# Side-chain replacements in a minibinder against thioredoxin

The target is thioredoxin from Gammaproteobacteria.

Target sequence: MPVLVDFWAPWCGPCVGFAPVYAEVAESAQTQLRFLKLDTQAHPQSGAAFGIRSIPTLILFHQGKEVTRLSGALPKLQFQQWLVEQLQALN

Starting minibinder, 93 residues: DVSRRANLYLKAFLEALSAIEDDDDDDREVFEGGVFRLSRRLLRAVIKATRRNAEKDGSEDKKEAADAFEKILPVKANGNIVEFTFEEAAKLN

The two are predicted to dock like this:
């Protein structure tokens, strides 16, 4: 099952603003993939481990590998569209 | 050293989780505030997938991560739920 990870931090205004959008989409799509959040303030070296240059960054993992990533917060409809496109590309 | 190993285990964990087929209607993982909370069943599946990935890649780091997850399971389990940080897994291993 694919895994989507939202890399965020409490000090990041755009990350905090995106959180409700991420949660709404997760609730509707959680049977298709796993939605996780990673607090980069709580895991201070995680940005370097995954090569993250800005937050929020979403990374999609499938079959043991990173498939794609998205930097920046999107409105709900655009995020849903992006997610559908990525899931279709996995098939 | 502990931070570096914790990041290796986190990376191995996320990769393994994405390789698992899952019927998880009853078992929801929560990752917030730096703590992972998941079922014993899911963590056992992660251990198995991590070892499989280690064999595919010839990765000693993934073998070490799987060993750490095996050690954390009995120490941090409370009934069917396991709660841990990757720093705790690194310290225990």
């Amino acid at each position: 099952m694919p895994v989507l990870v939202d890399f965020w931090a409490p000090w990041c205004g755009p990350c905090v603003g995106f959180a409700p959008v991420y949660a709404e989409v997760a609730e509707s799509a959680q049977t298709q993939l796993r939605f996780l959040k990673l607090d980069t303030q709580a895991h201070p070296q995680s940005g370097a481990a995954f090569g993250i240059r800005s937050i929020p960054t979403l990374i999609l993992f499938h079959q043991g590998k990173e498939v794609t990533r998205l930097s920046g917060a999107l409105p709900k409809l655009q995020f849903q569209q992006w997610l559908v496109e990525q899931l279709q590309a996995l098939n | 050293d502990v931070s570096r190993r914790a990041n290796l285990y986190l990376k191995a964990f996320l990769e393994a989780l994405s390789a698992i087929e899952d019927d998880d209607d009853d078992d929801r993982e929560v990752f917030e505030g730096g703590v992972f909370r998941l079922s014993r069943r899911l963590l056992r599946a992660v251990i198995k997938a991590t070892r499989r990935n280690a064999e595919k890649d010839g990765s000693e780091d993934k073998k070490e991560a799987a060993d750490a997850f095996e050690k954390i399971l009995p120490v941090k389990a409370n009934g069917n739920i396991v709660e841990f940080t990757f720093e705790e897994a690194a310290k225990l291993n």

Every structure here, and every verdict on whether a replacement strengthens, weakens or maintains binding, is computed rather than measured.

## L10N

L10N is predicted to be deleterious relative to the starting design. Leu10, in the binder's first helix, rests against target Leu38 and Phe50, and with asparagine there the binder cannot be placed reliably. A polar amide probably suits this greasy surface poorly, since burying it means giving up hydrogen bonds to water. The starting design remains the current lead.

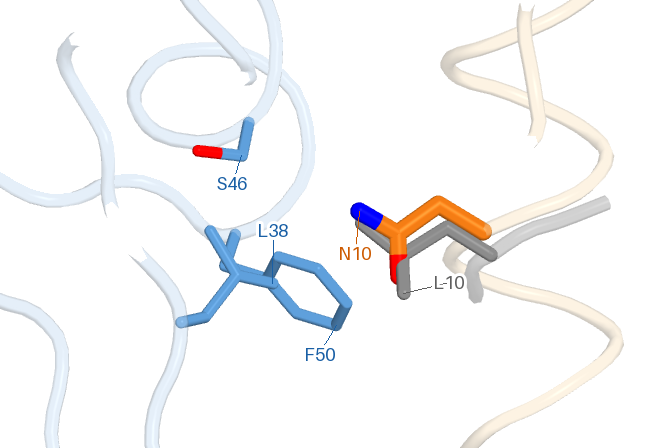
L10N, with the old side chain in gray, the new one in orange, and target Leu38, Ser46 and Phe50 in blue. Dashes in these pictures mark polar contacts in a single prediction; the discussion ignores those that don't recur across predictions.

## L14F + N53L

L14F + N53L comes out far ahead in the prediction and becomes the current lead. In helix 1, Leu14 touches target Val5, Phe50 and Phe61; Phe14 keeps these and also reaches Leu36 and Leu38. In helix 2, Leu53 settles against target Gly64, which Asn53 only grazed. The hydrogen bond to the backbone of target Met1 passes from binder Ile20 to Asp23. Better filling of a hydrophobic patch by the ring is a plausible cause, though the two replacements cannot be credited separately.

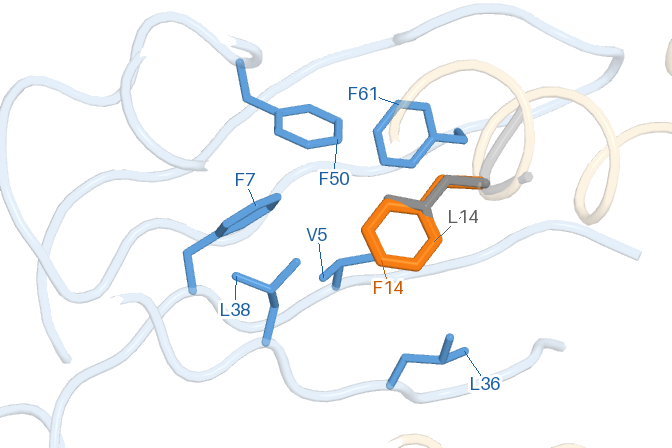
L14F among target Val5, Phe7, Leu36, Leu38, Phe50 and Phe61.

## I20Q

I20Q is predicted to be strongly deleterious. Ile20, in the loop after helix 1, only brushes target Arg34. Gln20 makes a backbone hydrogen bond with target Met1, while binder Asp23 loses its bond to Met1 and Asp27 its backbone bond to Arg34. The cost may lie in a rearranged loop, since isoleucine itself offers so little contact.

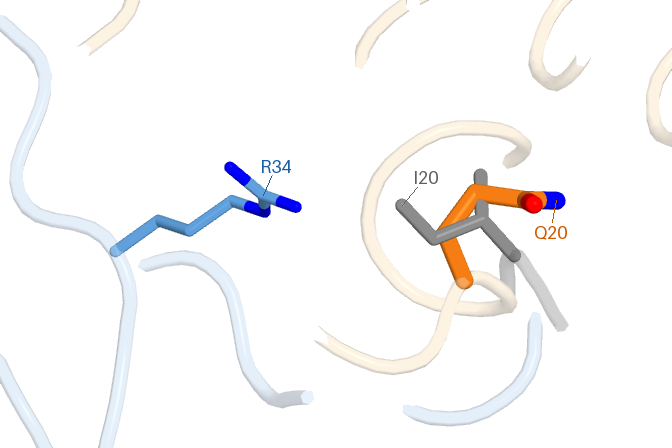
I20Q beside target Arg34.

## D23N + D25N

The candidate D23N + D25N is predicted to be neutral and is not carried forward. In the binder loop, Asp23 has a salt bridge with target Arg34 and a hydrogen bond to the Met1 backbone, whereas Asn23 simply hydrogen-bonds to Arg34. Residue 25 skims Met1 in either form. Neither negative charge appears essential when a similarly shaped amide stands in.

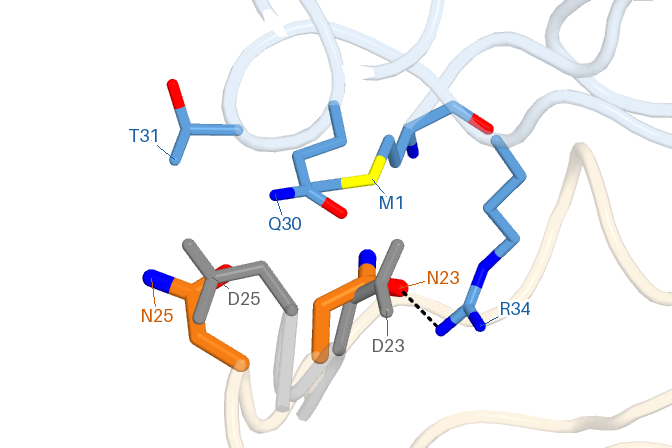
D23N + D25N with target Met1, Gln30, Thr31 and Arg34.

## R28Q

With R28Q, the candidate comes out behind in the prediction. Binder Arg28 lies against target Met1 and hydrogen-bonds to the backbone of Gln30, although it sits near the positive Arg34. The shorter glutamine holds no lasting contact, and its loop neighbors Asp23 and Asp27 lose hydrogen bonds to the target. These losses seem to outweigh any relief of charge repulsion.

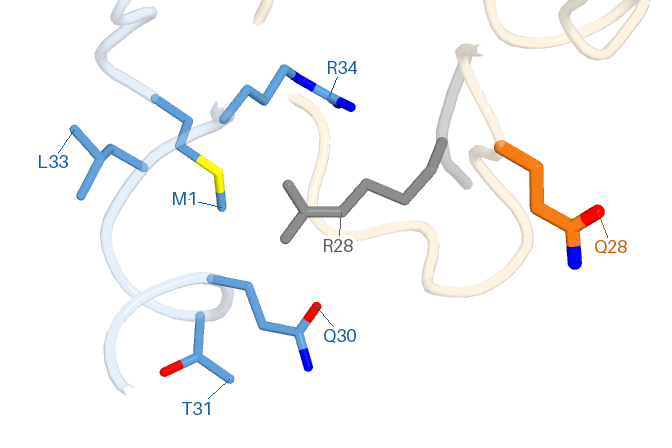
R28Q near target Met1, Gln30, Thr31, Leu33 and Arg34.

## S3T + K11V + D23E

Together, S3T + K11V + D23E are predicted to be deleterious. In helix 1, Thr3 meets target Gln45 more fully than serine does, and Val11 adds target Ala49 to the Phe50 contact of Lys11. In the loop, Glu23 preserves the aspartate's bonds to target Met1 and Arg34. Contacts are kept or extended throughout, so they do not explain the decline.

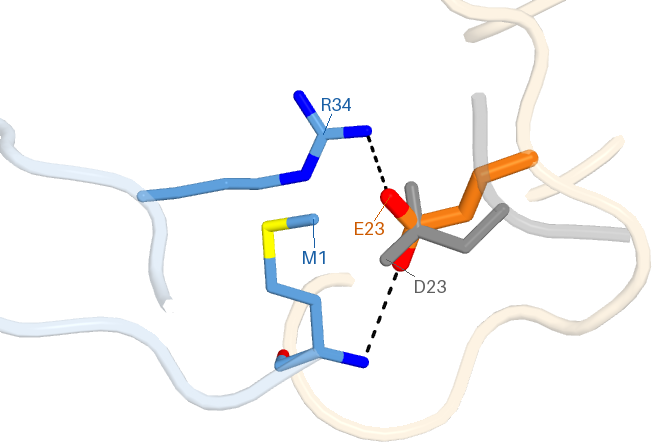
D23E alongside target Met1 and Arg34.

## K11Q + E29M + L42S

K11Q + E29M + L42S comes out far behind in the prediction. Binder Gln11 still touches target Phe50. Met29 leans on target Arg34, giving up the glutamate's salt bridge there and its contact with Leu36. In helix 2, Ser42 loses the leucine's faint touch on Arg34, and binder Asp23 and Arg28 lose hydrogen bonds. Serine may also support the binder's fold less well, but no single replacement can be blamed.

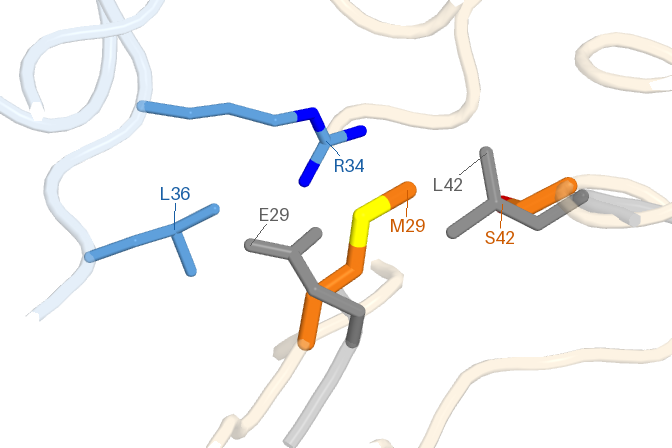
E29M + L42S with target Arg34 and Leu36.

## K11E

On its own, K11E is predicted to be strongly deleterious. Both lysine and glutamate lie against target Phe50 from helix 1, and the only contact lost is the hydrogen bond from binder Arg28 to target Gln30. That hardly explains so large an effect. Possibly lysine's long aliphatic stem and positive tip suit an aromatic neighbor better than a carboxylate does.

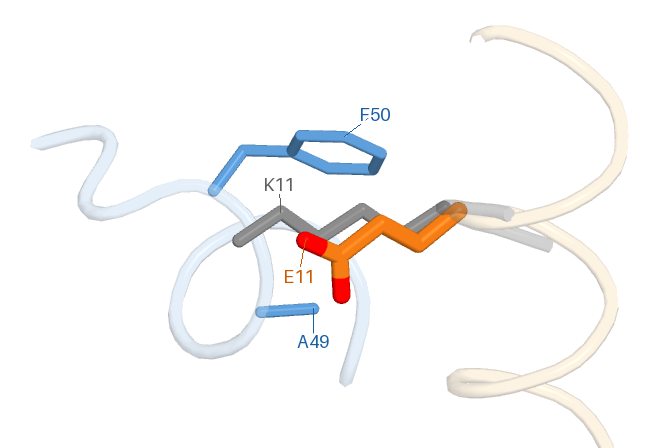
K11E next to target Ala49 and Phe50.

## E15T + L17W

The prediction puts E15T + L17W far behind the current lead. Before the change, binder Glu15 contacts target Phe61 and Gly64, and Leu17 contacts target Val3 and Arg34. Afterward, no dependable model of the complex emerges. Tryptophan may be too bulky for this site, and the beta-branched threonine may weaken helix 1; either could be responsible.

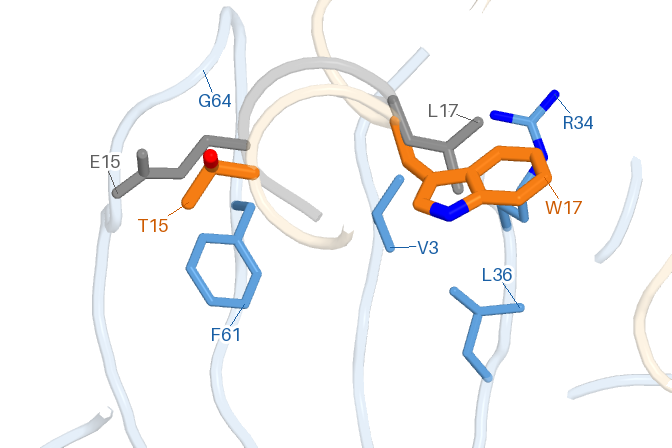
E15T + L17W with target Val3, Arg34, Leu36, Phe61 and Gly64.

## D25E

D25E is predicted to be beneficial and joins the current lead. Binder Asp25 scarcely reaches target Met1, while Glu25 rests on target Thr31. Binder Arg28 and Leu42 gain contact with target Gln30 and Arg34, respectively, although Phe31 eases off target His43. As the charge is unchanged, the extra methylene probably helps by extending the loop's reach.

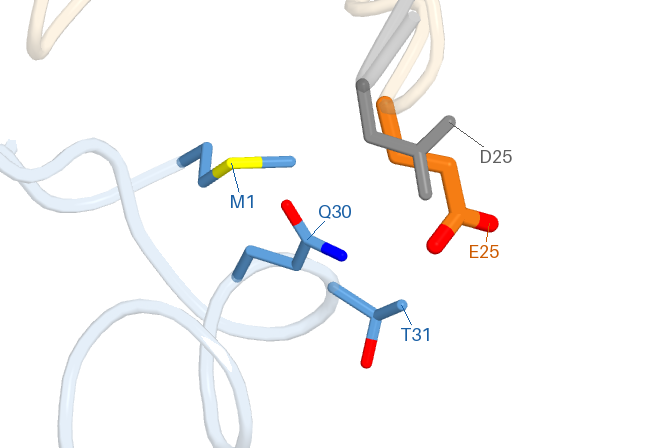
D25E near target Met1, Gln30 and Thr31.

## F14R

F14R comes out far behind in the prediction. Binder Phe14 sits amid target Val5, Leu36, Leu38, Phe50 and Phe61, and the arginine candidate yields no trustworthy binding arrangement. The likely reason is that this hydrophobic patch offers nothing to compensate a buried positive charge.

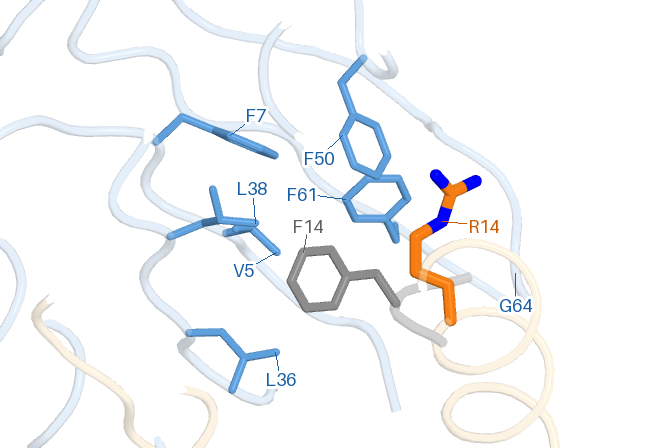
F14R among target Val5, Phe7, Leu36, Leu38, Phe50, Phe61 and Gly64.

## D27Y

The loop replacement D27Y is predicted to be strongly deleterious. Asp27 hydrogen-bonds through its backbone to target Arg34, whereas Tyr27 makes no persistent contact. Binder Ser18, Asp23 and Arg28 also lose hydrogen bonds, and new contacts with target His43 and Ala49 do not compensate. Because the original bond uses the backbone, aspartate may matter mainly for shaping the loop.

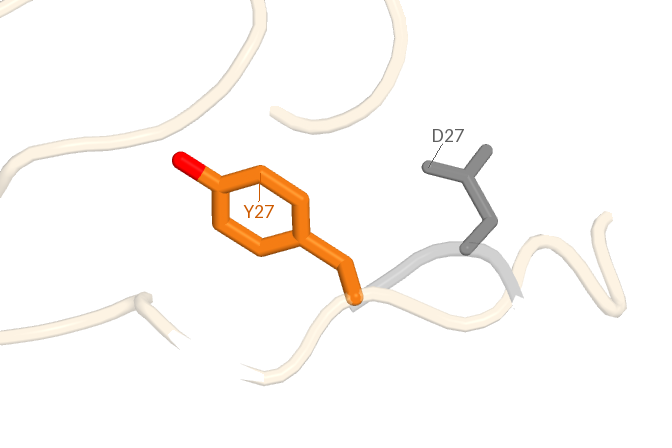
D27Y, with no target residue close enough to be drawn.

## L10F + L17Q + D27E

L10F + L17Q + D27E falls far behind in the prediction. Binder Phe10 spreads beyond target Leu38 and Phe50 to His43, Gln45, Ser46 and Ala49, but binder Phe14 loses target Phe61. Gln17 keeps target Val3 and trades packing against Arg34 for a hydrogen bond, while Glu27 loses the backbone bond to Arg34. The causes are entangled, but a wider footprint at one position evidently does not ensure a better candidate.

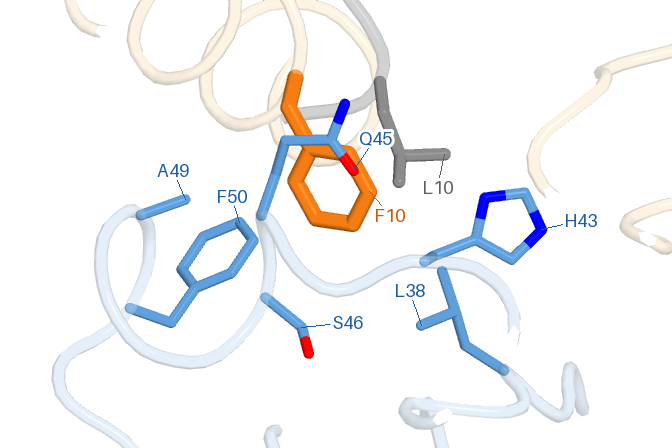
L10F with target Leu38, His43, Gln45, Ser46, Ala49 and Phe50.

## K11I + L17V

K11I + L17V is predicted to be strongly deleterious. Binder Ile11 touches target Ala49 as well as Phe50, but the shorter Val17 holds only Val3 and no longer reaches Arg34. Binder Ser3 and Ser18 lose hydrogen bonds to target Gln45 and Gln63. Lost reach could contribute, as could placing two beta-branched residues in helix 1.

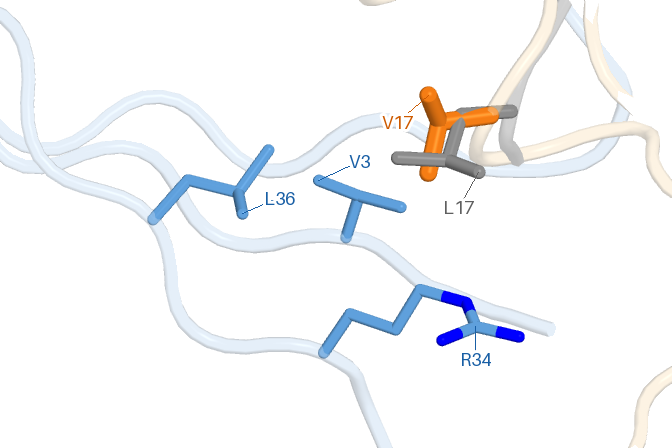
L17V beside target Val3, Arg34 and Leu36.

## N7A

N7A comes out ahead in the prediction and is carried into the current lead. Alanine touches target Gln45, as asparagine does. Nearby, binder Leu10 exchanges target Phe50 for His43, and Ser3 loses its hydrogen bond to Gln45. The contacts show no obvious gain, so the benefit may come from alanine's greater preference for a helix.

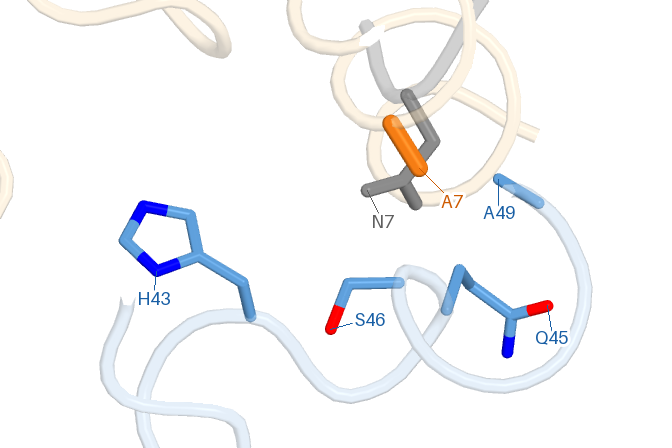
N7A near target His43, Gln45, Ser46 and Ala49.

## R4L + A7G + A19L

The combination R4L + A7G + A19L is predicted to be strongly deleterious. Along helix 1, residue 4 stays at the fringe of target Gln45, Gly7 loosens the alanine's contact there, and Leu19 reaches target Gly64 in addition to Gln63. Binder Leu10 and Phe14 gain contacts, but Asp23 lets go of target Met1 and Arg34. Flexible glycine may destabilize the helix, though its effect is not isolated.

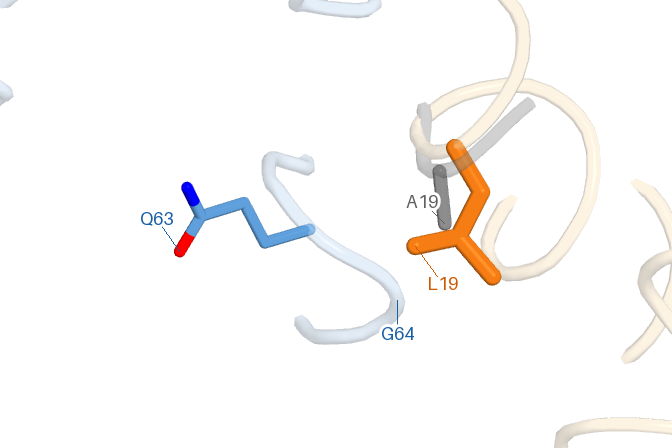
A19L next to target Gln63 and Gly64.

## I20V + E29V + F31V

I20V + E29V + F31V is predicted to be beneficial, and all three enter the current lead. Binder Val20 has no stable target contact, and Val29 keeps target Leu36 while giving up the salt bridge to Arg34. In strand 1, Val31 only grazes target Lys37, where phenylalanine also skimmed Leu36, Leu38 and His43.

Elsewhere, binder Leu10 regains target Phe50, Phe14 reaches target Phe7, and the Asp24 backbone bonds to Arg34. The smaller side chains may collectively let helix 1 seat more closely. The Glu29 salt bridge appears dispensable in this setting.

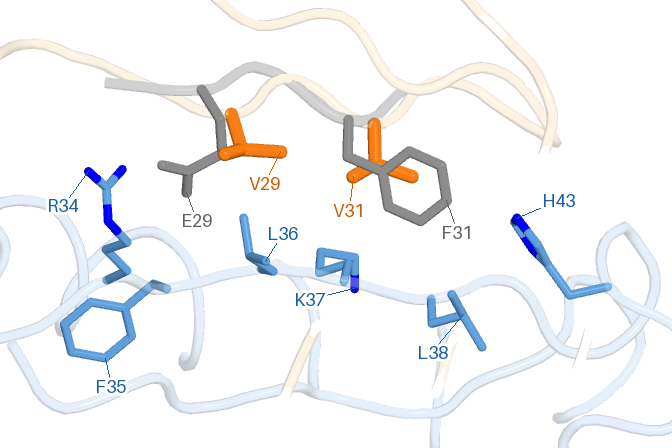
E29V + F31V with target Arg34, Phe35, Leu36, Lys37, Leu38 and His43.

## R4Q + F14R + G34I

With R4Q + F14R + G34I, the candidate comes out far behind in the prediction and cannot be positioned with confidence. Binder Arg4 and the loop residue Gly34 have only marginal target contacts, whereas Phe14 occupies the hydrophobic patch. Since F14R alone has a similar effect, the arginine is probably enough to account for the result.

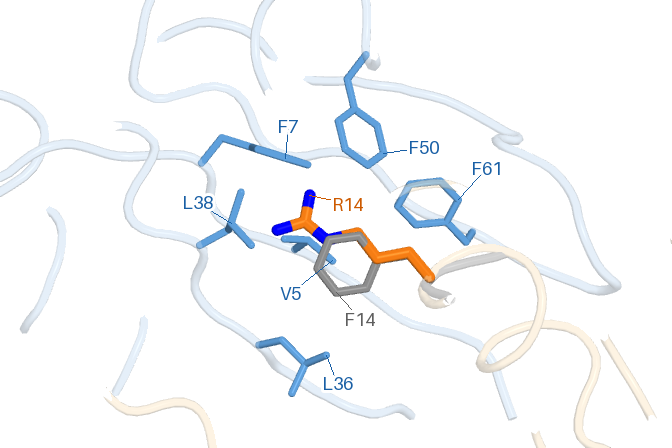
F14R, laid onto the earlier design's pose, among target Val5, Phe7, Leu36, Leu38, Phe50 and Phe61.

## E15L

E15L is predicted to be neutral, so the current lead keeps Glu15. Leucine retains this helix position's contacts with target Phe61 and Gly64 and adds Lys65. Binder Lys11 and Gly33 gain hydrogen bonds to target Ala49 and His43. These additions bring no net advantage, and the position seems to accept either a charged or a nonpolar side chain.

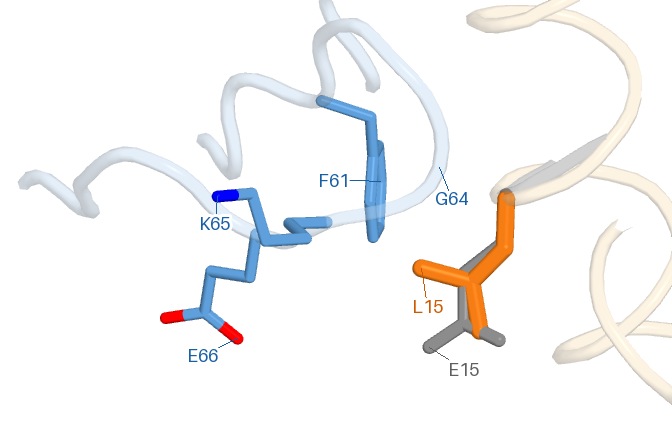
E15L beside target Phe61, Gly64, Lys65 and Glu66.

## N7A + L14F + I20V + D25E + E29V + F31V + N53L

The best design overall carries these seven replacements. It comes out far ahead of the start in the prediction, with a confidently modelled interface.

Final sequence: DVSRRAALYLKAFFEALSAVEDDDEDDRVVVEGGVFRLSRRLLRAVIKATRRLAEKDGSEDKKEAADAFEKILPVKANGNIVEFTFEEAAKLN

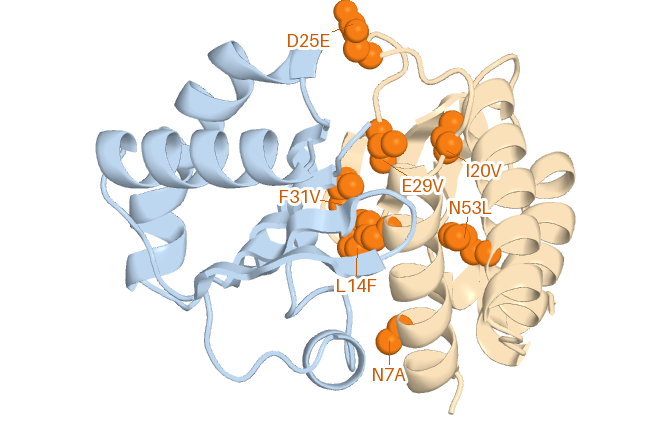
The whole final complex, with the target in pale blue, the binder in pale orange, and side chains that differ from the start as orange spheres.

The predictions favor a helix that presents nonpolar side chains to the target's hydrophobic face. Binder Phe14 is central, covering target Val5, Phe7, Leu36, Leu38, Phe50 and Phe61. Leucines at 10 and 17 flank it, Lys11 lies on target Phe50, and Ser18 hydrogen-bonds to the backbone of target Gln63 and Gly64. Alanine is preferred to asparagine at binder position 7, while position 15 takes glutamate or leucine. Leu53 and the valines at 20, 29 and 31 are supported only as parts of combinations.

They also favor a binder loop that follows target Met1, Gln30, Thr31 and Arg34, with the longer acid at 25, aspartate at 27 and arginine at 28. Loop shape appears to matter more than any one salt bridge.

On the binder, the predictions argue against asparagine at 10, arginine at 14, charge reversal at 11, glutamine at 20 or 28, and tyrosine at 27. Replacing Leu17, or putting glycine or beta-branched residues into helix 1, also looks unfavorable, although that evidence comes only from combined replacements.